The starting design is a nanobody that sits against the strands and loops of an archaeal DUF6782 domain-containing protein, using all three CDRs and part of its framework.

Target sequence: MNSKERLKLSWKITNHINKKFCKNRLIIDKILFFNSIRKSKGCGVVHGFYDSNSKMIGIKNDISLIEQIETLCHELTHAYQHQIEKNNKLVHNKVGNKIFSKFMKSTEDILKISLSR

Starting nanobody: QVQLQESGGGLVQPGGSLRLSCAASGSTFGIVIMGWYRQDPGKGRELVALIFDDYQTNYAGSVKGRFTISRDNAKNTVYLEMSSLKPEDTAVYYCNAREPESRYGFPPFWGQGTQVTVSS

The predicted pose of the binder on its target:
């Protein structure tokens, strides 16, 4: 899947999540894919970021498509917590994990795939 | 655990140039993303430019072609070369550094800001 197709898929997922869980109130101004010459050691987490100031999501390029989809759902959870719940510190609590699980399950359903967690 | 020190701000005439610098110190090994944001009084911080540790860049449309971001990975320092400056570029400029997010969620690091004033 080329870079244009991955970006289109990322927006499909984002728009679906926004409609289903956020009443279209979530603002994501940009999704970009980035490279890094460094890897985090001892961490199995796929890397990305959500920037609350610019409403941008970055997703690491050199990982599998499944890992990129998981990263996107993770960063959308941050965006939800920041913009909808008005809190940017709760990603790894039980509430944040529940939101992430809902986003992952809904994404699996629309793509008809099984995502790892 | 990461400290960011900005320098290079000041007063400049329209059409002039400035070079901002920001040095990161402390536990800098995991910093992948560095950048510059700016803020007018009473507004939120807006992105100016980002640079990744592979030197890929991203610019706000309002500064593209006039500003150049660069970095020295050995010094953990990011630079913003600003040219063709306009009065609307007047703002406090903040350095930003970010590790890629892990499951633990790391907040970005911010500098204290440096004032850029573009005025006759």
């Amino acid at each position: 899947m080329n870079s244009k197709e991955r970006l289109k898929l990322s927006w499909k997922i984002t728009n679906h999540i926004n409609k289903k869980f956020c009443k279209n109130r979530l603002i994501i101004d940009k999704i970009l894919f980035f490279n890094s010459i460094r890897k985090s050691k001892g961490c199995g987490v796929v890397h990305g970021f959500y920037d609350s100031n610019s409403k941008m999501i970055g997703i690491k390029n050199d990982i599998s498509l499944i890992e990129q989809i998981e990263t996107l759902c993770h960063e959308l959870t941050h965006a939800y917590q920041h913009q909808i719940e008005k809190n940017n510190k709760l990603v790894h609590n039980k509430v944040g994990n529940k939101i992430f699980s809902k986003f992952m399950k809904s994404t699996e359903d629309i793509l008809k795939i099984s995502l790892s967690r | 655990q990461v400290q960011l020190q900005e320098s290079g701000g000041g007063l400049v005439q329209p059409g002039g140039s400035l070079r901002l610098s920001c040095a990161a110190s402390g536990s800098t090994f995991g910093i992948v993303i560095m950048g510059w944001y700016r803020q007018d009084p009473g507004k939120g911080r807006e992105l100016v430019a980002l640079i990744f540790d592979d030197y890929q860049t991203n610019y706000a449309g309002s500064v593209k072609g006039r500003f150049t971001i660069s970095r020295d990975n050995a010094k953990n320092t990011v630079y913003l070369e600003m040219s063709s400056l306009k009065p609307e570029d007047t703002a406090v400029y903040y350095c930003n550094a970010r590790e890629p997010e892990s499951r633990y969620g790391f907040p970005p690091f911010w500098g204290q800001g440096t004032q850029v004033t573009v005025s006759s």

All structures and outcomes here are computed predictions, untested by experiment. Residues are numbered sequentially along each chain, not by an antibody scheme.

The binder's Phe52 lies on a hydrophobic patch formed by target Leu32, Phe34 and Phe49. Binder residues from CDR1 and CDR2 meet the target loop running from Asn35 to Arg38, while binder Tyr37 and Arg98 engage target Asp51. Each mutant is made from, and compared with, the best design so far, called the baseline.

We begin with F52D, which replaces the CDR2 ring on that hydrophobic patch with a short acid. Predicted affinity falls, and the mutant has no reliable pose. A carboxylate is costly to strip of water and probably cannot stand in for a ring among nonpolar side chains.

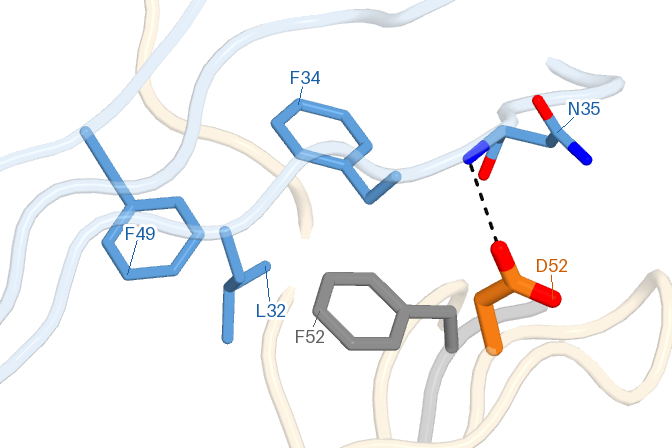
F52D near target Leu32, Phe34 and Phe49, with the old side chain gray, the new one orange and target residues blue. These views use one predicted model apiece and draw its polar contacts as dashes; the description keeps to bonds found in a majority of the models.

F52N+S102K+R103Y changes the same ring along with binder Ser102 and Arg103 in CDR3. The serine grazes target Cys43, and the arginine grazes target His74 and His92. This mutant scores below the baseline. Its placement is uncertain; losing the ring may be enough to explain the result, but the edits are not separated.

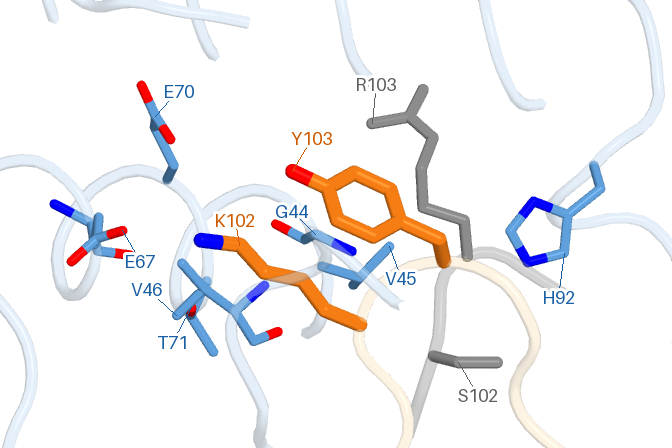
R103Y and S102K laid onto the earlier pose, near target Val45, Val46, Glu67, Glu70 and His92.

In I33R+F52L, both original residues touch target Phe49, one from CDR1 and one from CDR2. The calculation disfavors the pair and settles on no clear pose. Leucine may cover the patch less fully, and arginine may bring unwelcome charge to it.

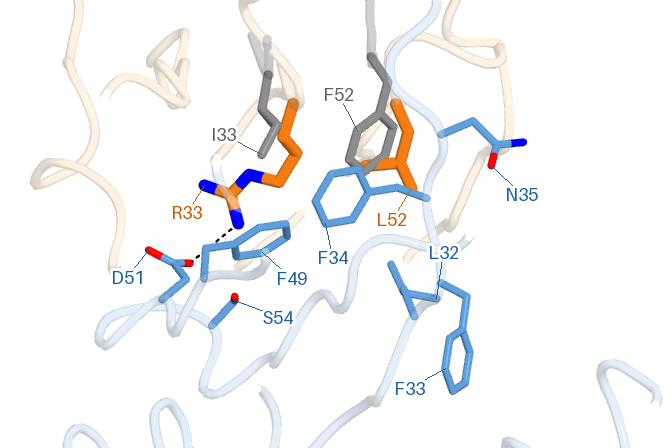
F52L and I33R with target Leu32, Phe34, Phe49 and Asp51.

V32D puts an acid in CDR1, where the valine rests against target Ser36. The mutant is predicted to bind worse. No dependable contacts can be read from it, though a small nonpolar side chain plausibly fits here better than a charged one.

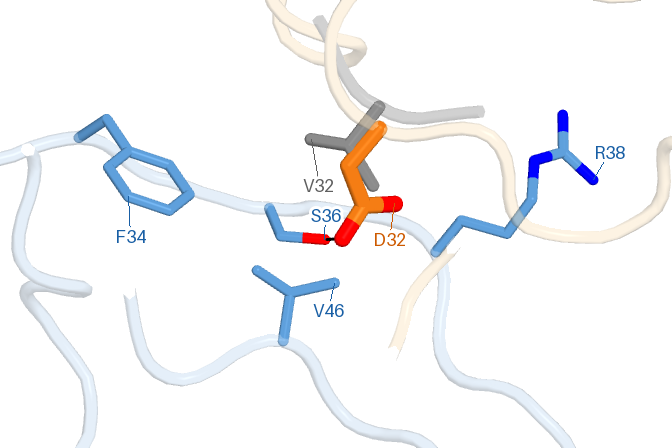
V32D beside target Phe34, Ser36, Arg38 and Val46.

Q56E+P100Q alters a CDR2 glutamine that hydrogen-bonds to the backbone of target Phe33, and a CDR3 proline that brushes target His47 and Gly48. Predicted affinity drops, and the pose is unresolved. Glutamate cannot donate a side-chain hydrogen bond as glutamine does, and removing proline may loosen the loop; either could matter.

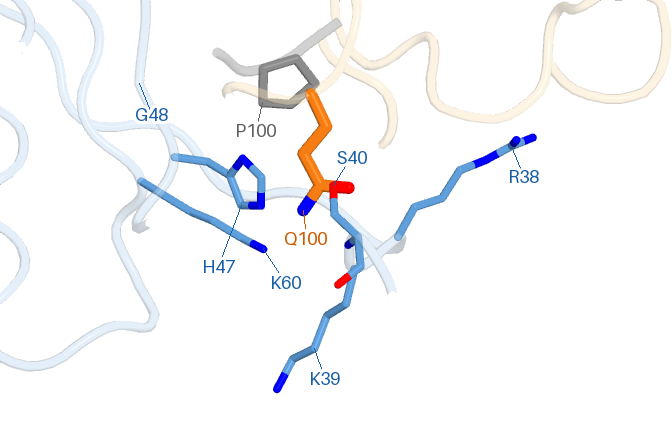
P100Q laid onto the earlier pose, near target Ser40, His47 and Gly48.

Y104F removes the hydroxyl from a CDR3 tyrosine with no consistent target contact. Predicted affinity is essentially unchanged, so the starting design remains the baseline. The phenylalanine lies against target His74, His78 and His92, a reminder that new contacts in a model need not bring a net gain.

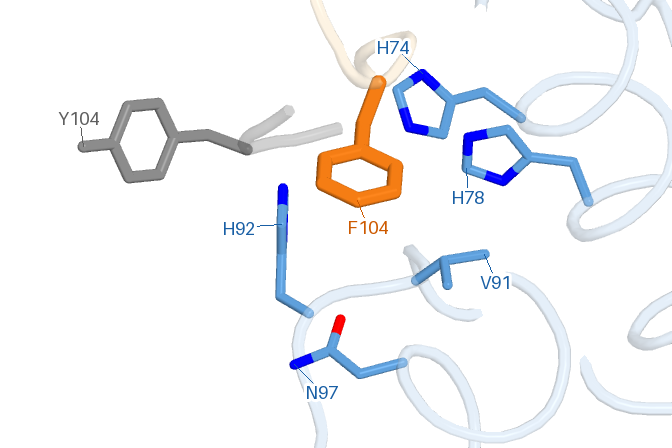
Y104F with target His74, His78 and His92, the old binder laid onto the new pose.

F29S shrinks a CDR1 residue whose backbone hydrogen-bonds to target Arg38. Predicted affinity rises, and this mutant becomes the baseline. The serine itself only skims target Arg38 and Lys41, but binder Asp53 now packs against that arginine and binder Asn76 hydrogen-bonds to it. The benefit seems indirect, perhaps because removing the ring lets the arginine settle among other partners.

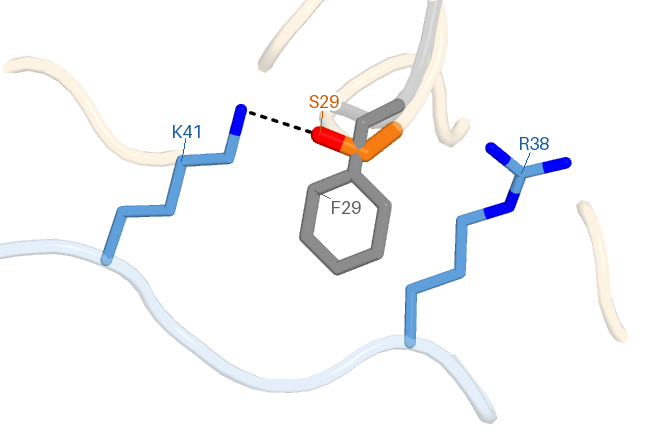
F29S next to target Arg38 and Lys41.

F52D is now made on this baseline, again removing the ring from target Leu32, Phe34 and Phe49. The mutant scores far below the baseline and cannot be placed with confidence. The added contacts around target Arg38 apparently do not compensate for losing the hydrophobic ones.

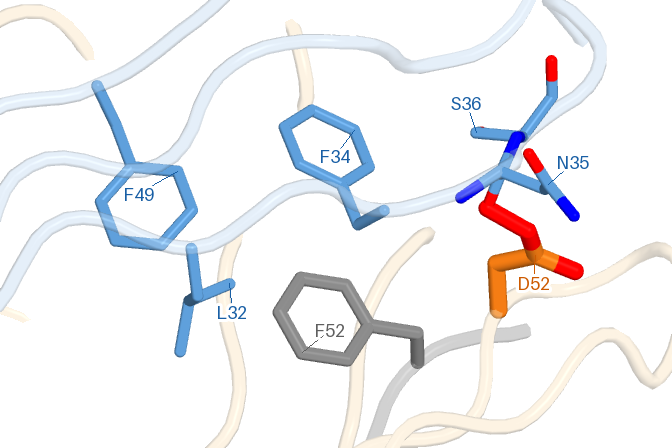
F52D among target Leu32, Phe34, Asn35, Ser36 and Phe49.

G30E+I33F+Q56Y enlarges a CDR1 glycine that just reaches target Lys41, the isoleucine on target Phe49, and the glutamine bonded to the backbone of target Phe33. Predicted affinity falls sharply, leaving no trustworthy pose. Crowding or a lost hydrogen bond could be responsible, but no single edit can be blamed.

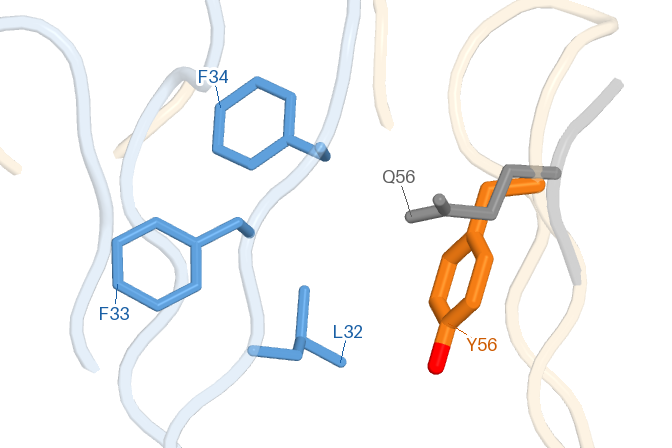
Q56Y laid onto the earlier pose, beside target Leu32, Phe33 and Phe34.

E101R reverses a CDR3 charge in light contact with target Val45, Val46 and His47. It is disfavored by the calculation. The binding geometry is uncertain, and those faint original contacts do not explain the loss.

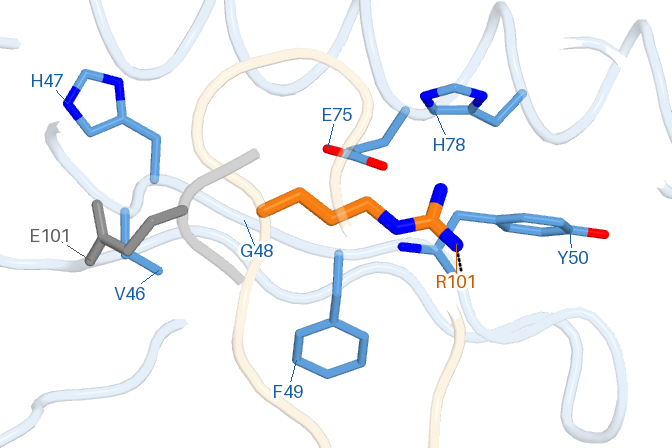
E101R near target Val46, His47, Tyr50, Glu75 and His78.

D54T+N58M+G105S spans CDR2 and CDR3. Binder Asp54 packs against and hydrogen-bonds to target Asn35, binder Asn58 touches target Leu32, and binder Gly105 grazes target His78, Leu90 and His92. The modelled interface improves, and all three edits are carried forward. The threonine lies against target Asn35 and Ser36, the methionine reaches target Lys30 and Met56, and the serine makes only glancing contact. Methionine's flexible nonpolar chain should suit another methionine and the hydrocarbon stem of a lysine, although its share of the gain is unknown.

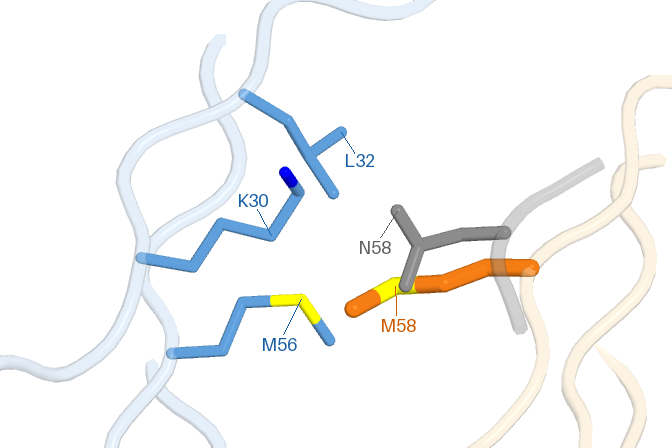
N58M with target Lys30, Leu32 and Met56.

Y104E replaces the CDR3 tyrosine, which in this baseline rests on target His92. The mutant is predicted to bind worse. Glutamate finds no lasting partner, which suggests that the ring, preserved in the earlier phenylalanine mutant, is the useful part.

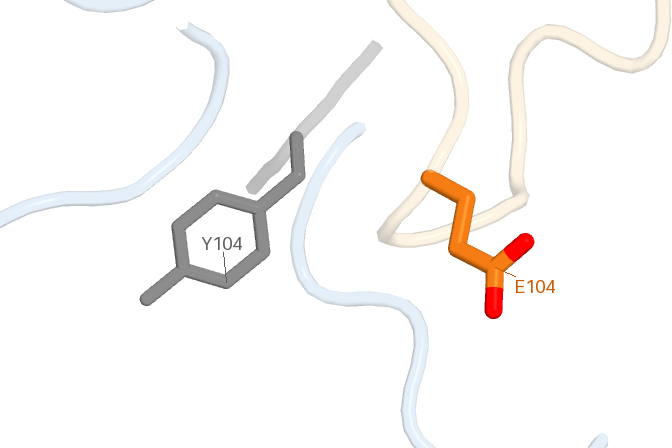
Y104E, the old binder laid onto the new pose, with no target residue near enough to draw.

T54N+R98A changes the threonine on target Asn35 and Ser36, together with the CDR3 arginine that touches target Phe49 and forms a salt bridge with target Asp51. The calculation strongly disfavors it and yields no convincing pose. Alanine cannot keep the salt bridge, a likely cost, though the asparagine may contribute.

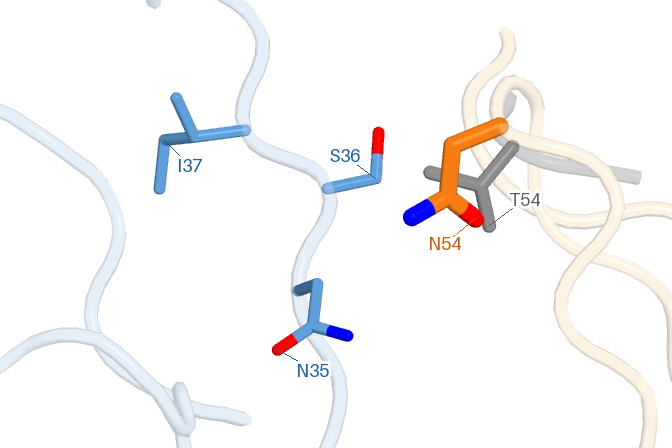
T54N beside target Asn35, Ser36 and Ile37.

In G30E+Y104S, the original glycine has no regular contact and the tyrosine lies on target His92. This mutant scores below the baseline. The glutamate only brushes target Arg38 and Lys39, and the serine hardly reaches the histidine. Loss of the ring again fits, without being isolated.

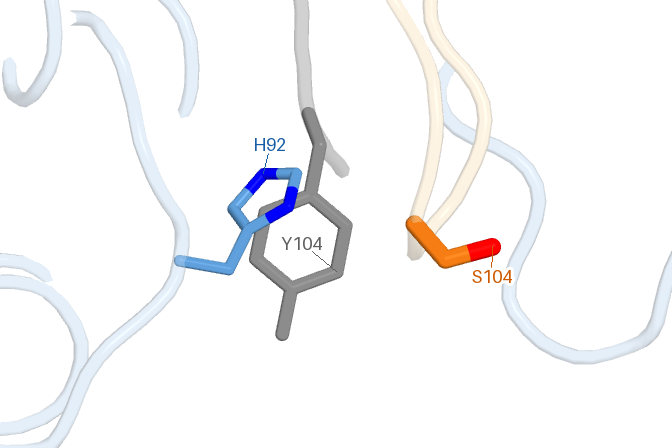
Y104S and target His92, the old binder laid onto the new pose.

S29T+D53Y+P100M involves every CDR. The serine skims target Arg38; the aspartate lies against target Ser36 and Ile37, hydrogen-bonding to the latter's backbone; and the proline now contacts target Phe34, Val46 and Gly48. Predicted affinity falls steeply. With no secure pose, we can only infer that tyrosine is too bulky for the aspartate's site, or that CDR3 needs the proline's rigidity.

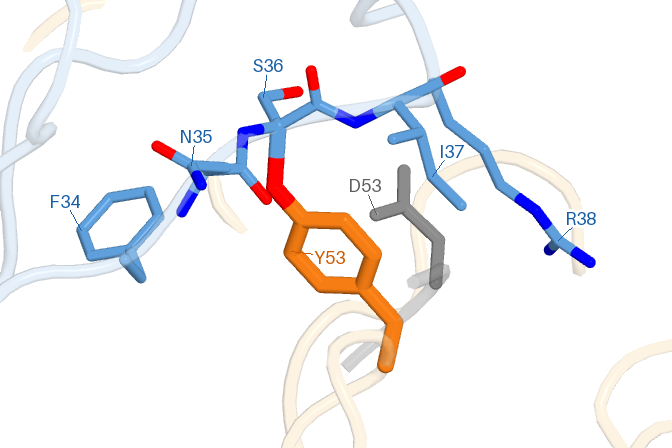
D53Y alongside target residues Phe34 through Arg38.

T57I+F106L changes a CDR2 residue and a CDR3 residue, neither in steady contact with the target. The mutant is predicted to bind far better and becomes the baseline. Binder Leu106 packs against target Val46 and Phe49, while binder Ile57 still has no steady contact. Binder Thr54 and Gln56 gain hydrogen bonds to the backbone of target Asn35, and binder Pro100 meets target Ser40. Some contacts go, including binder Arg98 on target Phe49 and a backbone bond from binder Glu101 to target Gly48. Leucine may fit this nonpolar surface better than the ring did, and isoleucine may support CDR2 indirectly, but the credit belongs to the pair.

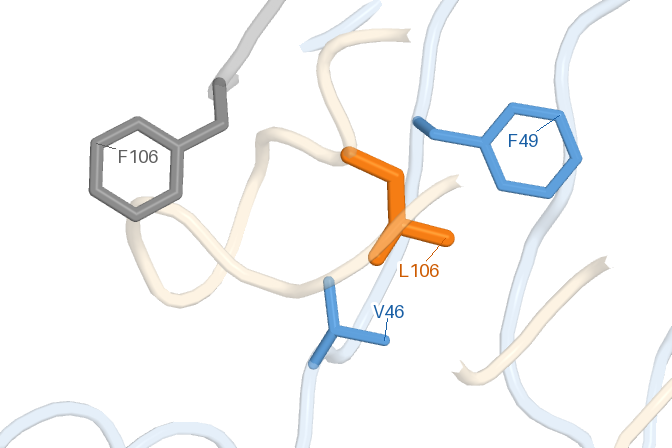
F106L with target Val46 and Phe49, the old binder laid onto the new pose.

I57K puts a charge at that CDR2 position, where isoleucine has no steady target partner. The modelled interface deteriorates greatly. Lysine has no such partner either, yet the pose shifts: binder Phe52 leaves target Leu32, and binder Thr54 and Gln56 lose their bonds to the backbone of target Asn35 and Phe33, respectively, although some older contacts return. Isoleucine and the original threonine are both beta-branched, so they may hold a local conformation that lysine does not.

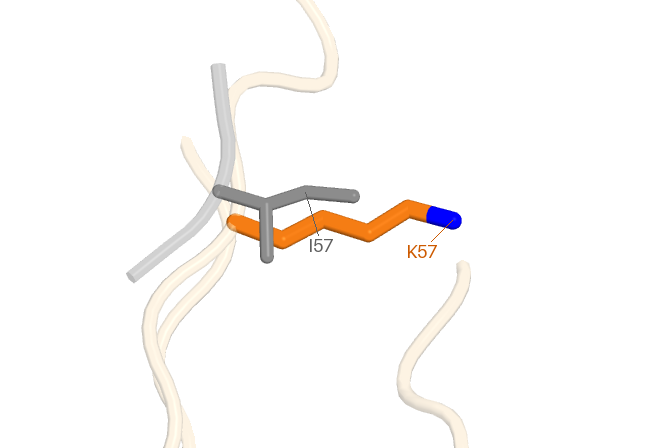
I57K, with no target residue close enough to be shown.

Y104D replaces a ring that now lies against target His47, Thr71 and His74. The mutant scores far below the baseline. Aspartate holds no contact, and the effects reach CDR2, where binder Phe52 loses target Leu32 and binder Thr54 loses its bond to target Asn35. As with glutamate and serine, the likely problem is the missing aromatic surface.

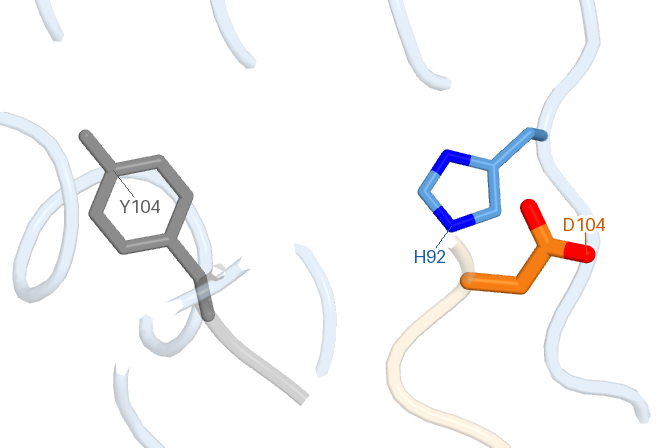
Y104D near target His92, the old binder laid onto the new pose.

R103I changes a CDR3 arginine that rests on target His47 and forms backbone-to-backbone hydrogen bonds with target His47 and Gly48. Predicted affinity falls a long way. The pose moves, the isoleucine's backbone bonds to target His92 instead, and the CDR2 bonds to the backbone of target Asn35 disappear. A side chain can influence backbone shape, and isoleucine probably disfavors the loop conformation that allowed the original pairing.

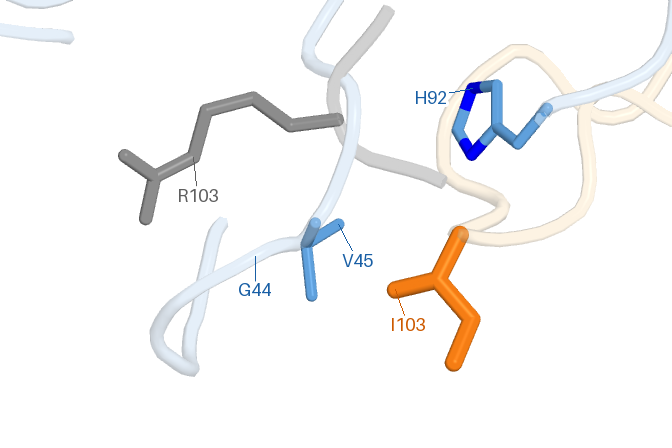
R103I with target Gly44, Val45 and His92, the old binder laid onto the new pose.

The best design overall is F29S+D54T+T57I+N58M+G105S+F106L. Its interface is modelled with confidence, and it is predicted to bind far better than the starting nanobody.

Final sequence: QVQLQESGGGLVQPGGSLRLSCAASGSTSGIVIMGWYRQDPGKGRELVALIFDTYQIMYAGSVKGRFTISRDNAKNTVYLEMSSLKPEDTAVYYCNAREPESRYSLPPFWGQGTQVTVSS

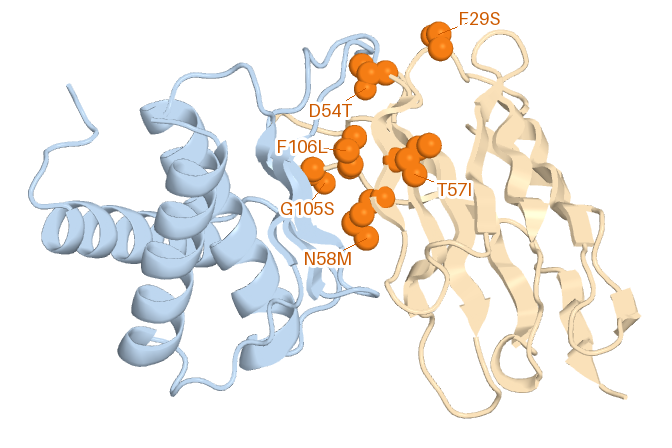
The whole final complex, with the target pale blue, the binder pale orange and side chains that differ from the start as orange spheres.

Against this target, the predictions favor nonpolar cover for the strands and their surroundings: an aromatic ring at binder position 52 on target Leu32, Phe34 and Phe49, accompanied by binder Ile33, Met58 and Leu106. They favor polar side chains at binder Asp53, Thr54 and Gln56 that bond to the target backbone, a small residue at binder position 29 near target Arg38, and binder Tyr37 and Arg98 on target Asp51. In CDR3 they favor keeping binder Pro100, the backbone pairing of binder Arg103, and a ring at binder position 104, although the support for Pro100, like that for several other positions, comes only from contacts and combined edits. They disfavor acids at binder positions 32, 52 and 104, arginine at 101, isoleucine at 103, and lysine in place of Ile57, a position that matters even without a steady target contact.